Designing a nanobody against the chemoreceptor deamidase CheD

The surface this nanobody covers is built mostly from loops, with short stretches of strand and helix among them, and it mixes hydrophobic side chains, charged groups and exposed backbone. It belongs to CheD, a probable chemoreceptor glutamine deamidase from an unclassified member of the Spirochaetota. All structures and outcomes here are computed predictions rather than measurements, and real binding may differ.

Target sequence: MAFELINVGIADYGVSRSPDILRTILGSCVGICIYDPQSKIGGLSHIMLPTSKREYVNIRKYADTAIPAMLLDMEKMGCSRNSLIAKITGGATMFKHTENSLMGDIGKNNITTVRKILTNLGIKIVAEDVGGDYGRTIDFYLETGEVKIKTIGKETKII

Starting nanobody: EVQLVESGGGVVQPGRSLRLSCAASGFTIDSYVMHWVRQAPGKGLEWIGNIIDPDYIYYNPSLKSLVTISRDDSTNTLYLQMNSLRAEDTAIYYCARDDGGFLYLEYLLLSAYWGKGTLVTVSS

In silico complex, binder last:
């Protein structure tokens, strides 16, 4: 059975179904994995910022616009809104060397806003791997709903 | 094809101002974190700052009063304005595209797209 490895770039999202794998690389940005276990449809959103402050921007860049847009695309593929679960990861504080505290707050603010949005949409977050001071490569396996997290110098984690 | 082309370098006298440009092609700069980094002769890389969008611009605290980062999305161009230049600001100035989102300098070396740089020489 052939699968496709789909790279989701920064400020973008992808949707697909089993047996595909959605991949992204995260620093202070947040990866939002939304999954329908019944249809095995999922989406991975790689957001940069928590909220849009301007008109006519890339809606996939911001949590408050990207998550609703991705859900709409998932529903068009046939997923059930009531069966959706979420896993979130990323949101690291990456600027140890420059010691810029304002940059550190962005990862935290992203995570806080993503939690709020998912709660308001009634989507349960069933796993998180957030924060820290390291980058993550994640593979979201649509066959199983598992998120495999690879971090330099650490053992691979599955959530 | 991704390209980053810095320009605007040259020889300037101390105390003067200079604006560097980074013309991007093959991608939209609004969709990425864009960085300015410099390397003085015989020194390591020094992060100057980045821009995520016009409301989220961050600077190296030691340079914050001397530099301004901006961009023009209609021309897909990133800018670095430098004021009150000093001899110690002599360096090759690079722009870089950050694919991982807010990666610090060591991760930028591994995963970012870099321009070729533009040389700024501050001399009397």
């Amino acid at each position: 059975m052939a699968f496709e490895l789909i790279n989701v770039g920064i400020a973008d999202y992808g949707v697909s179904r089993s047996p595909d794998i959605l991949r992204t690389i995260l620093g202070s940005c947040v990866g939002i994995c939304i999954y329908d276990p019944q249809s095995k449809i999922g989406g991975l959103s790689h957001i940069m910022l928590p909220t849009s402050k301007r008109e006519y921007v890339n809606i996939r860049k911001y949590a408050d616009t990207a998550i609703p847009a991705m859900l709409l695309d998932m529903e068009k593929m046939g997923c059930s809104r009531n069966s959706l679960i979420a896993k979130i990861t990323g949101g690291a504080t990456m600027f140890k060397h420059t010691e810029n505290s304002l940059m550190g707050d962005i990862g935290k603010n992203n995570i806080t806003t993503v939690r709020k949005i998912l709660t308001n949409l009634g989507i349960k977050i069933v796993a998180e791997d957030v924060g820290g001071d390291y980058g993550r490569t994640i593979d979201f396996y649509l066959e199983t709903g598992e998120v495999k997290i690879k971090t330099i110098g650490k053992e691979t984690k599955i959530i | 094809e991704v390209q980053l082309v810095e320009s605007g370098g040259g020889v300037v006298q101390p105390g003067r101002s200079l604006r560097l440009s980074c013309a991007a092609s093959g991608f939209t700069i609004d969709s990425y974190v864009m960085h300015w980094v410099r390397q003085a002769p015989g020194k390591g890389l020094e992060w100057i700052g980045n821009i995520i969008d016009p409301d989220y611009i961050y600077y190296n605290p030691s340079l914050k009063s001397l530099v301004t980062i901006s961009r023009d999305d209609s021309t897909n161009t990133l800018y670095l304005q430098m004021n009150s230049l000093r001899a110690e600001d002599t360096a090759i100035y690079y722009c870089a595209r950050d694919d991982g989102g807010f990666l610090y300098l060591e991760y930028l070396l591994l995963s970012a797209y870099w321009g070729k740089g533009t040389l700024v020489t501050v001399s009397s």

Residues are numbered sequentially along each chain, not by an antibody scheme. Every substitution is in the binder and is made on the working design, meaning the best design so far.

Q: What does Tyr56Asp, in the CDR2 loop, do to the starting design?

A: Predicted affinity rises, and this variant becomes the working design. The tyrosine lies against target Leu49 and Lys53, while the aspartate keeps only Leu49. Nearby, binder Asp53 gains a salt bridge to target Lys61 and settles against target Leu49 and Tyr62, although binder Asp55 loses its bridge to target Arg54. A small acidic residue probably suits this basic patch and lets the loop sit better.

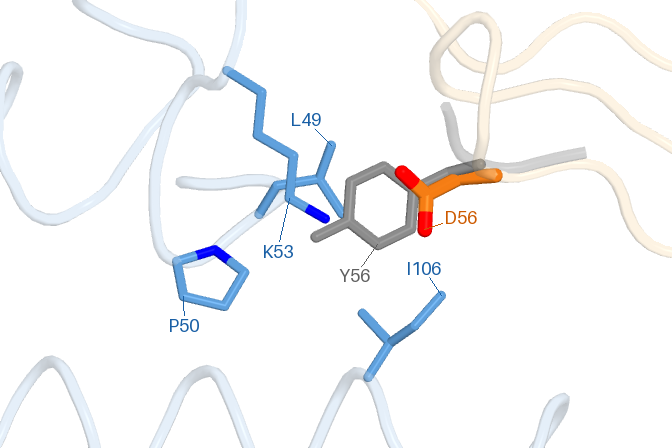
Tyr56Asp beside target Leu49, Pro50, Lys53 and Ile106, with the old side chain in gray, the new one in orange and target residues in blue. Here and below, any dashes link polar atoms that lie close in one sampled model; only those that persist from model to model count as bonds in the text.

Q: How does Tyr58Asn, further along CDR2, compare?

A: It comes out behind in the prediction and is dropped. The tyrosine ring covers target Leu102, Met103 and Ile106, whereas asparagine only grazes target Thr98 and Ser101. Binder Phe102 picks up target Phe95, but that apparently does not repay the lost hydrophobic contact.

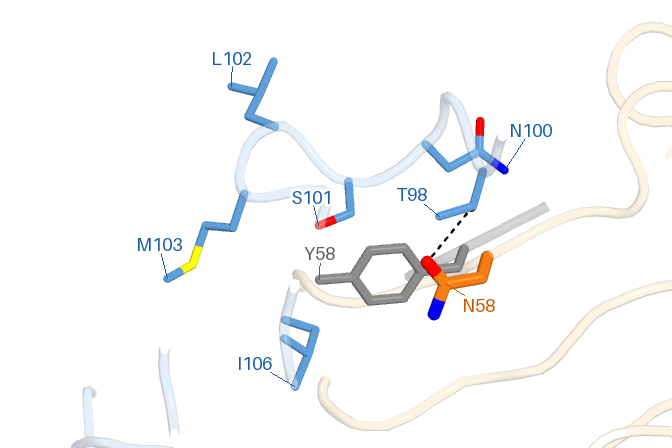
Tyr58Asn with target Thr98, Ser101, Leu102, Met103 and Ile106.

Q: And Tyr58Trp, at the same position?

A: Predicted affinity is about level, so tyrosine stays. Tryptophan still reaches target Met103 and Ile106, though not Leu102. Elsewhere there are trades: binder Ile52 gains target Met48, and binder Phe102 exchanges target Ser28 and Ile106 for Ile25. The larger ring seems to do much the same job as the smaller one.

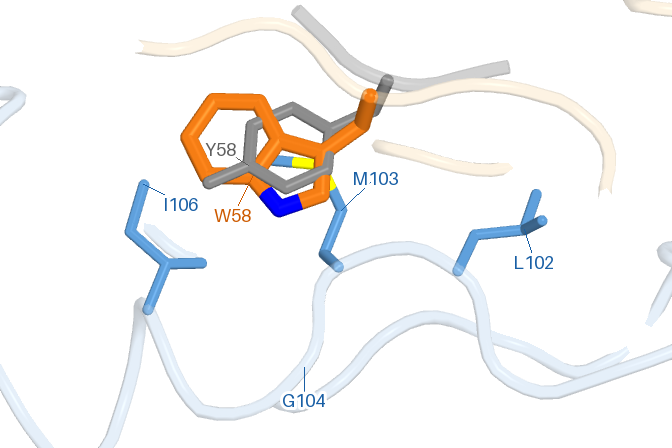
Tyr58Trp with target Leu102, Met103, Gly104 and Ile106.

Q: What happens with Asp56Trp in CDR2?

A: The modelled interface deteriorates, and aspartate is kept. Tryptophan holds target Leu49 and adds Ile106, but binder Asp53 no longer rests against target Tyr62, and binder Phe102 leaves target Ser28 and Ile106. The bulky ring may unsettle its neighbours, and it also removes a negative charge near basic target residues.

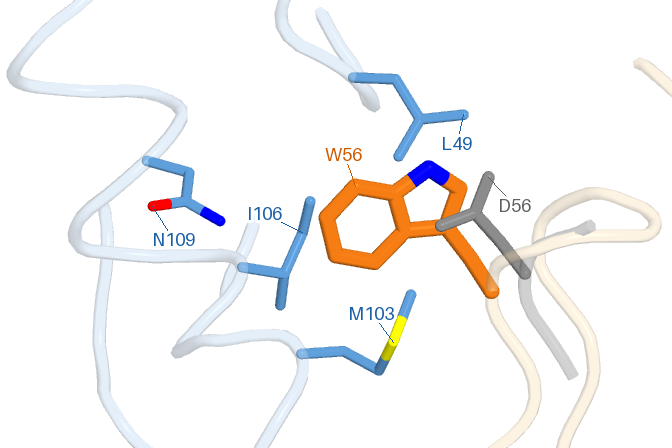
Asp56Trp with target Leu49, Met103, Ile106 and Asn109.

Q: Suppose both CDR2 positions change together, as Asp56Arg+Tyr58Phe?

A: Predicted affinity falls sharply, and neither substitution is retained. The old residues touch target Leu49 and the patch around Met103, but the variant cannot be placed reliably, so its contacts are unknown. A positive arginine near target Lys53, Arg54 and Lys61 is a plausible cause, though the pairing prevents blaming it alone.

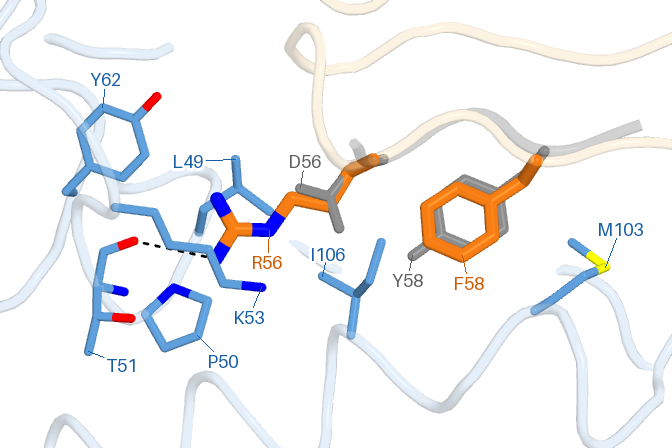
Asp56Arg+Tyr58Phe with target Leu49, Lys53, Tyr62, Met103 and Ile106.

Q: Turning to CDR3, what does Phe102Asp do?

A: This variant comes out behind in the prediction and is set aside. Phenylalanine sits against target Ser28, Cys29 and Ile106. Aspartate hydrogen-bonds to Ser28 and touches target Phe95, but gives up Cys29 and Ile106. Taking a charged group out of water is costly, and the new bond probably cannot cover that cost.

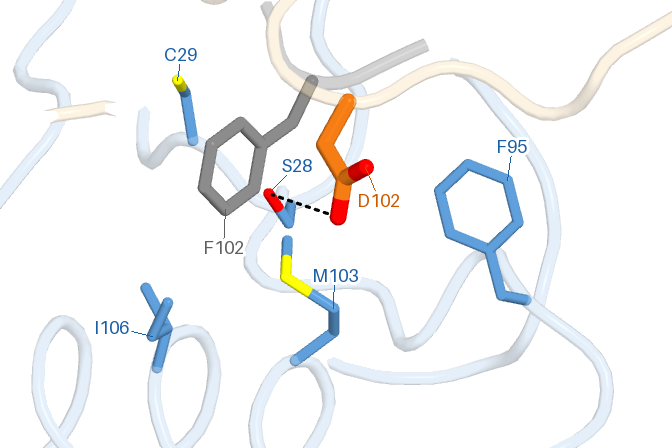
Phe102Asp with target Ser28, Cys29, Phe95 and Ile106.

Q: What about Tyr104Met, also in CDR3?

A: The modelled interface is about as good as before, and tyrosine remains. The ring leans on target Met94, while methionine only brushes target Phe95 and Asp133. This suggests that the ring's contact with Met94 contributes little in this pose.

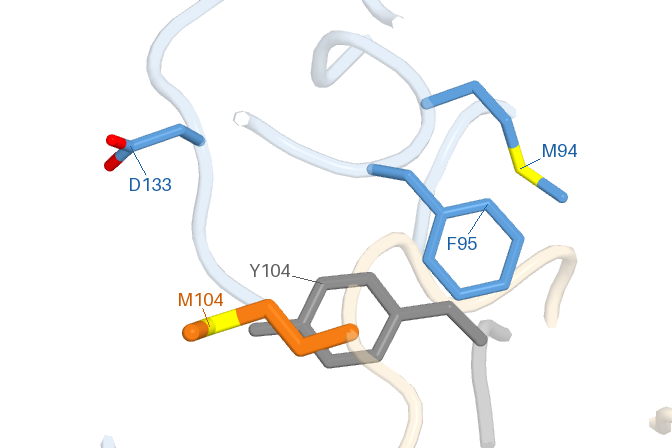
Tyr104Met with target Met94, Phe95 and Asp133.

Q: Where does Tyr59Trp, at the end of CDR2, leave the design?

A: Predicted affinity is essentially unchanged, so the variant is not adopted. Tyrosine has no consistent contact with the target. With tryptophan, the backbone here hydrogen-bonds to that of target Glu99, and binder Lys64 forms a salt bridge with the same glutamate. Such polar contacts may yield little when water is an equally good partner.

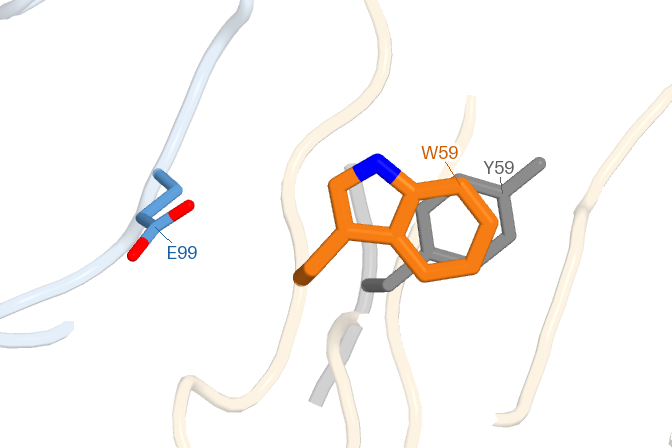
Tyr59Trp with target Glu99.

Q: How does Pro54Tyr+Tyr107Gln, spanning CDR2 and CDR3, fare?

A: The modelled interface deteriorates, and both substitutions are discarded. Proline rests on target Arg54, and its replacement finds no stable partner. Binder Tyr107 lies against target Met94 and Gly135, while glutamine merely skims these and Ile152. Both sites lose packing, so either could be responsible.

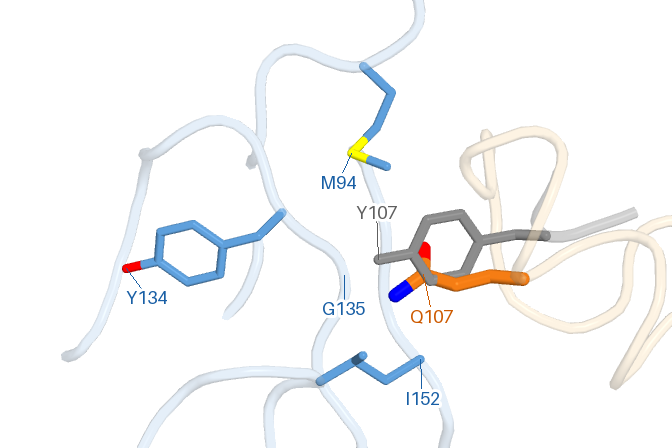
Tyr107Gln with target Met94, Tyr134, Gly135 and Ile152.

Q: And Tyr58Gln+Gly100Ala, in the same two loops?

A: The pair comes out ahead in the prediction and enters the working design. Glutamine keeps target Met103 but releases Leu102 and Ile106. Alanine retains the glycine's backbone hydrogen bond to target Gly27, adds another to Cys29, and fits against target Ile25 and Leu26. The pose shifts, bringing binder Leu103 onto target Thr93 and Met94 and binder Pro61 onto target Thr98, while binder Phe102 leaves target Ser28 and Ile106. A methyl group filling a small hydrophobic space is an attractive explanation, but neither substitution is tested alone, so the credit belongs to the pair.

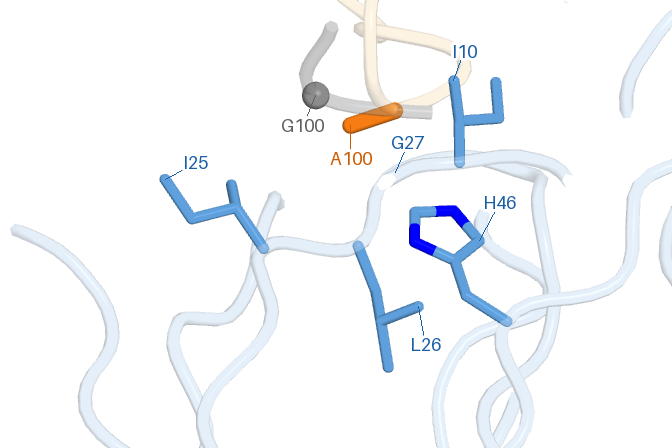
Gly100Ala with target Ile10, Ile25, Leu26, Gly27 and His46.

Q: In this new pose, what does Asp56Tyr do in CDR2?

A: Predicted affinity falls, so aspartate stays. Tyrosine keeps target Leu49 and adds Ile106, but binder Asp53 loses its salt bridges to target Arg54 and Lys61. As with tryptophan, an aromatic ring here seems to gain its own contact at the expense of Asp53.

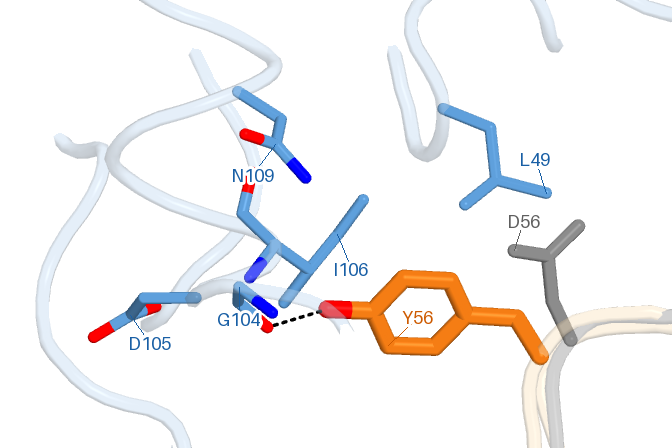
Asp56Tyr with target Leu49, Asp105, Ile106 and Asn109.

Q: What follows from His35Ile, at the end of CDR1?

A: The prediction puts it behind, and histidine is retained. Histidine touches target Phe95, whereas isoleucine makes no lasting contact. Binder Pro61 also loses target Thr98, binder Leu103 loses target Thr93, and binder Tyr104 loses its hydrogen bond to the backbone of target Asp133. The histidine may help position this whole side of the interface.

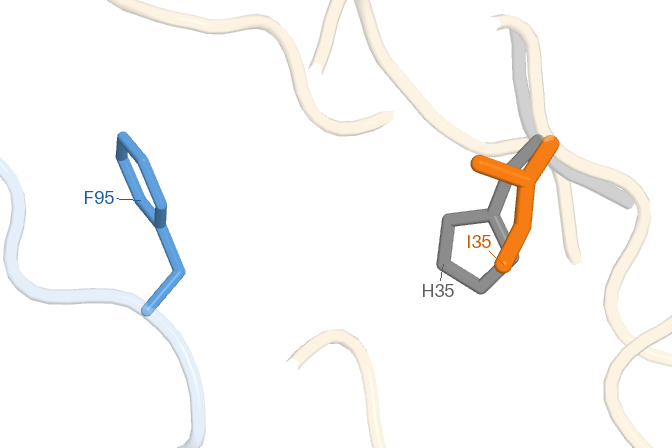
His35Ile with target Phe95.

Q: What is the effect of Asp53Ser in CDR2?

A: The modelled interface deteriorates severely, and the variant is rejected. Aspartate forms salt bridges with target Arg54 and Lys61, hydrogen-bonds to Tyr62, and nestles against Leu49 and Tyr62. With serine, no trustworthy pose emerges. A short, neutral side chain presumably cannot sustain that network.

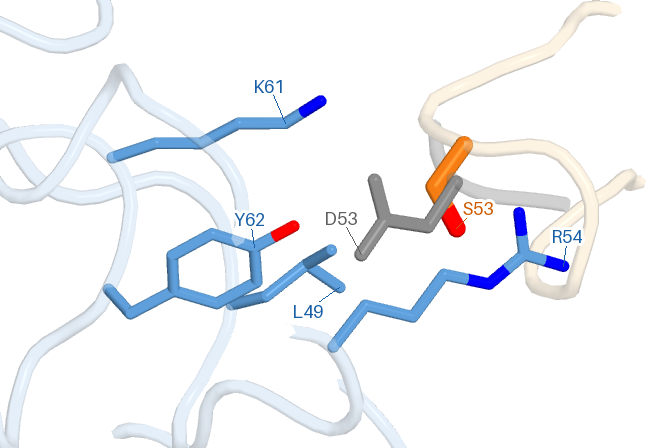
Asp53Ser with target Leu49, Arg54, Lys61 and Tyr62.

Q: What if the substitution is Asp53Asn?

A: Predicted affinity again falls steeply, and aspartate remains. The binder's placement is too uncertain to read contacts from. Asparagine has nearly the size and shape of aspartate and can still form hydrogen bonds, so the two variants together point to the negative charge, facing target Arg54 and Lys61, as the feature that matters.

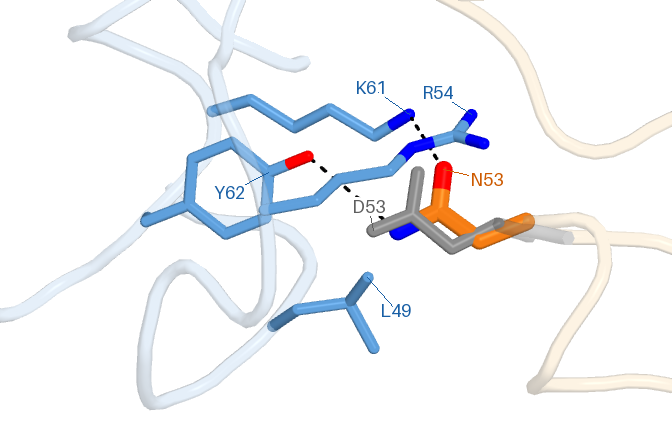
Asp53Asn with target Leu49, Arg54, Lys61 and Tyr62.

Q: How does the design respond to Val33Lys in CDR1?

A: It comes out far behind in the prediction, and valine is kept. Valine makes only glancing contact with target Ile10 and Met48, yet the lysine variant finds no dependable position on the target. A long, charged side chain probably has neither room nor a partner among these hydrophobic residues. Light contact does not mean a position is free to change.

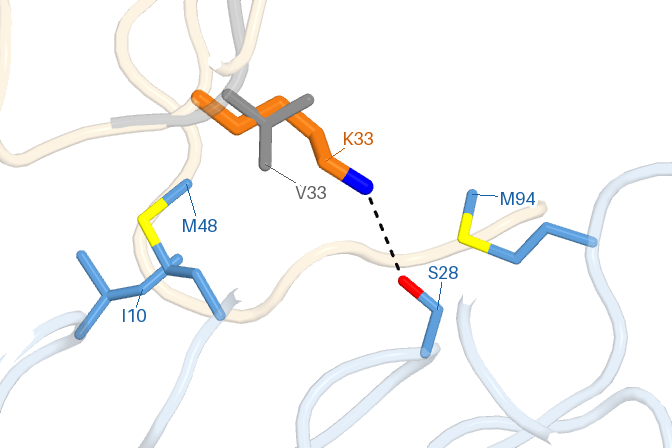
Val33Lys with target Ile10, Ser28, Met48 and Met94.

Q: What does Leu103His do in CDR3?

A: Predicted affinity falls, and leucine stays. It lies among target Ala92, Thr93, Met94 and Asp133, while histidine leaves them to touch and hydrogen-bond with target Ser28. As at binder position 102, a polar bond to Ser28 appears to be a poor exchange for nonpolar packing.

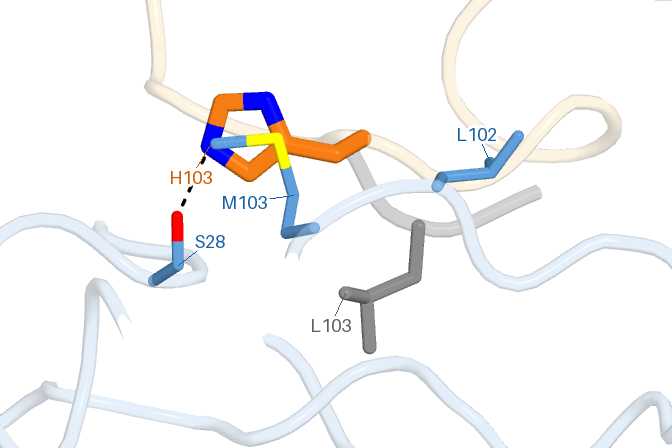
Leu103His, with the old binder laid onto the new pose, beside target Ser28, Leu102 and Met103.

Q: What comes of Ser31Asn in CDR1?

A: The modelled interface improves, and the substitution is carried forward. Serine and asparagine both hydrogen-bond to target Asn58, so the contacts do not explain the gain. The longer amide may simply reach its partner with better geometry.

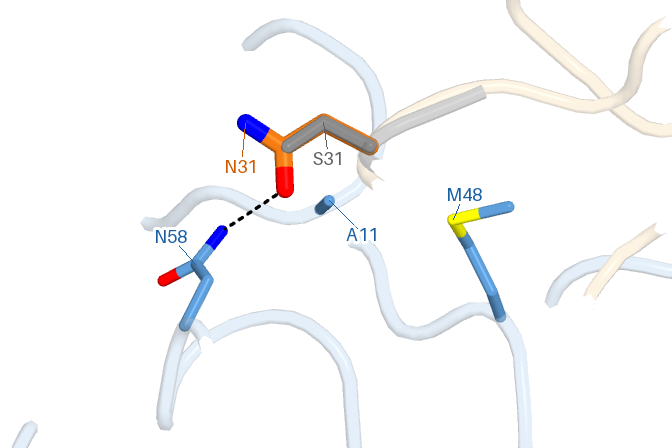
Ser31Asn with target Ala11, Met48 and Asn58.

The best design overall is Ser31Asn+Tyr56Asp+Tyr58Gln+Gly100Ala. It comes out far ahead of the starting nanobody in the prediction, and its interface is modelled with confidence.

Final nanobody: EVQLVESGGGVVQPGRSLRLSCAASGFTIDNYVMHWVRQAPGKGLEWIGNIIDPDDIQYNPSLKSLVTISRDDSTNTLYLQMNSLRAEDTAIYYCARDDAGFLYLEYLLLSAYWGKGTLVTVSS

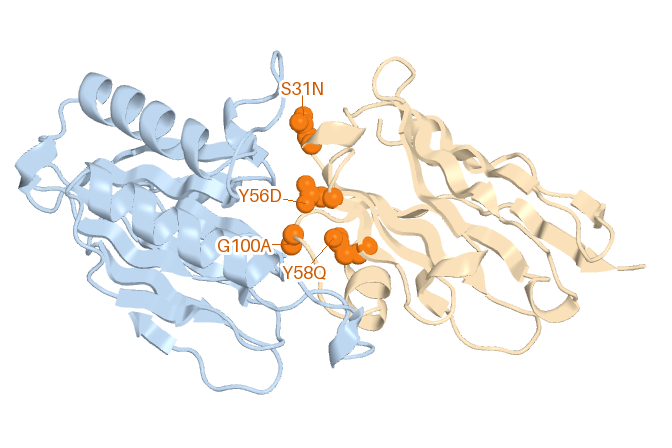
The whole final complex, with the target in pale blue, the binder in pale orange and the side chains that differ from the start as orange spheres.

What, then, does this target want from a binder? The predictions favor negative charge facing target Arg54 and Lys61. Binder Asp53 is central, supported in the final model by Asp30 and framework Asp73, and aspartate is preferred over an aromatic ring at binder position 56. Nearby, binder Ile52 packs against target Leu49, and asparagine is favored over serine at binder position 31.

In CDR3, the predictions favor backbone hydrogen bonds to target Gly27 through Cys29, flanked by nonpolar side chains: binder Ala100, which arrives together with Gln58 in CDR2, then Phe102, and Leu103 against the target loop around Met94. They also favor keeping binder His35 and the small, hydrophobic Val33. Binder positions 59 and 104 tolerate the substitutions tried, at least before the pose shifts.

The changes to avoid, on these predictions, are neutralizing binder Asp53, putting bulk at position 56 or lysine at position 33, and trading the hydrophobic packing of CDR3 for a side-chain hydrogen bond.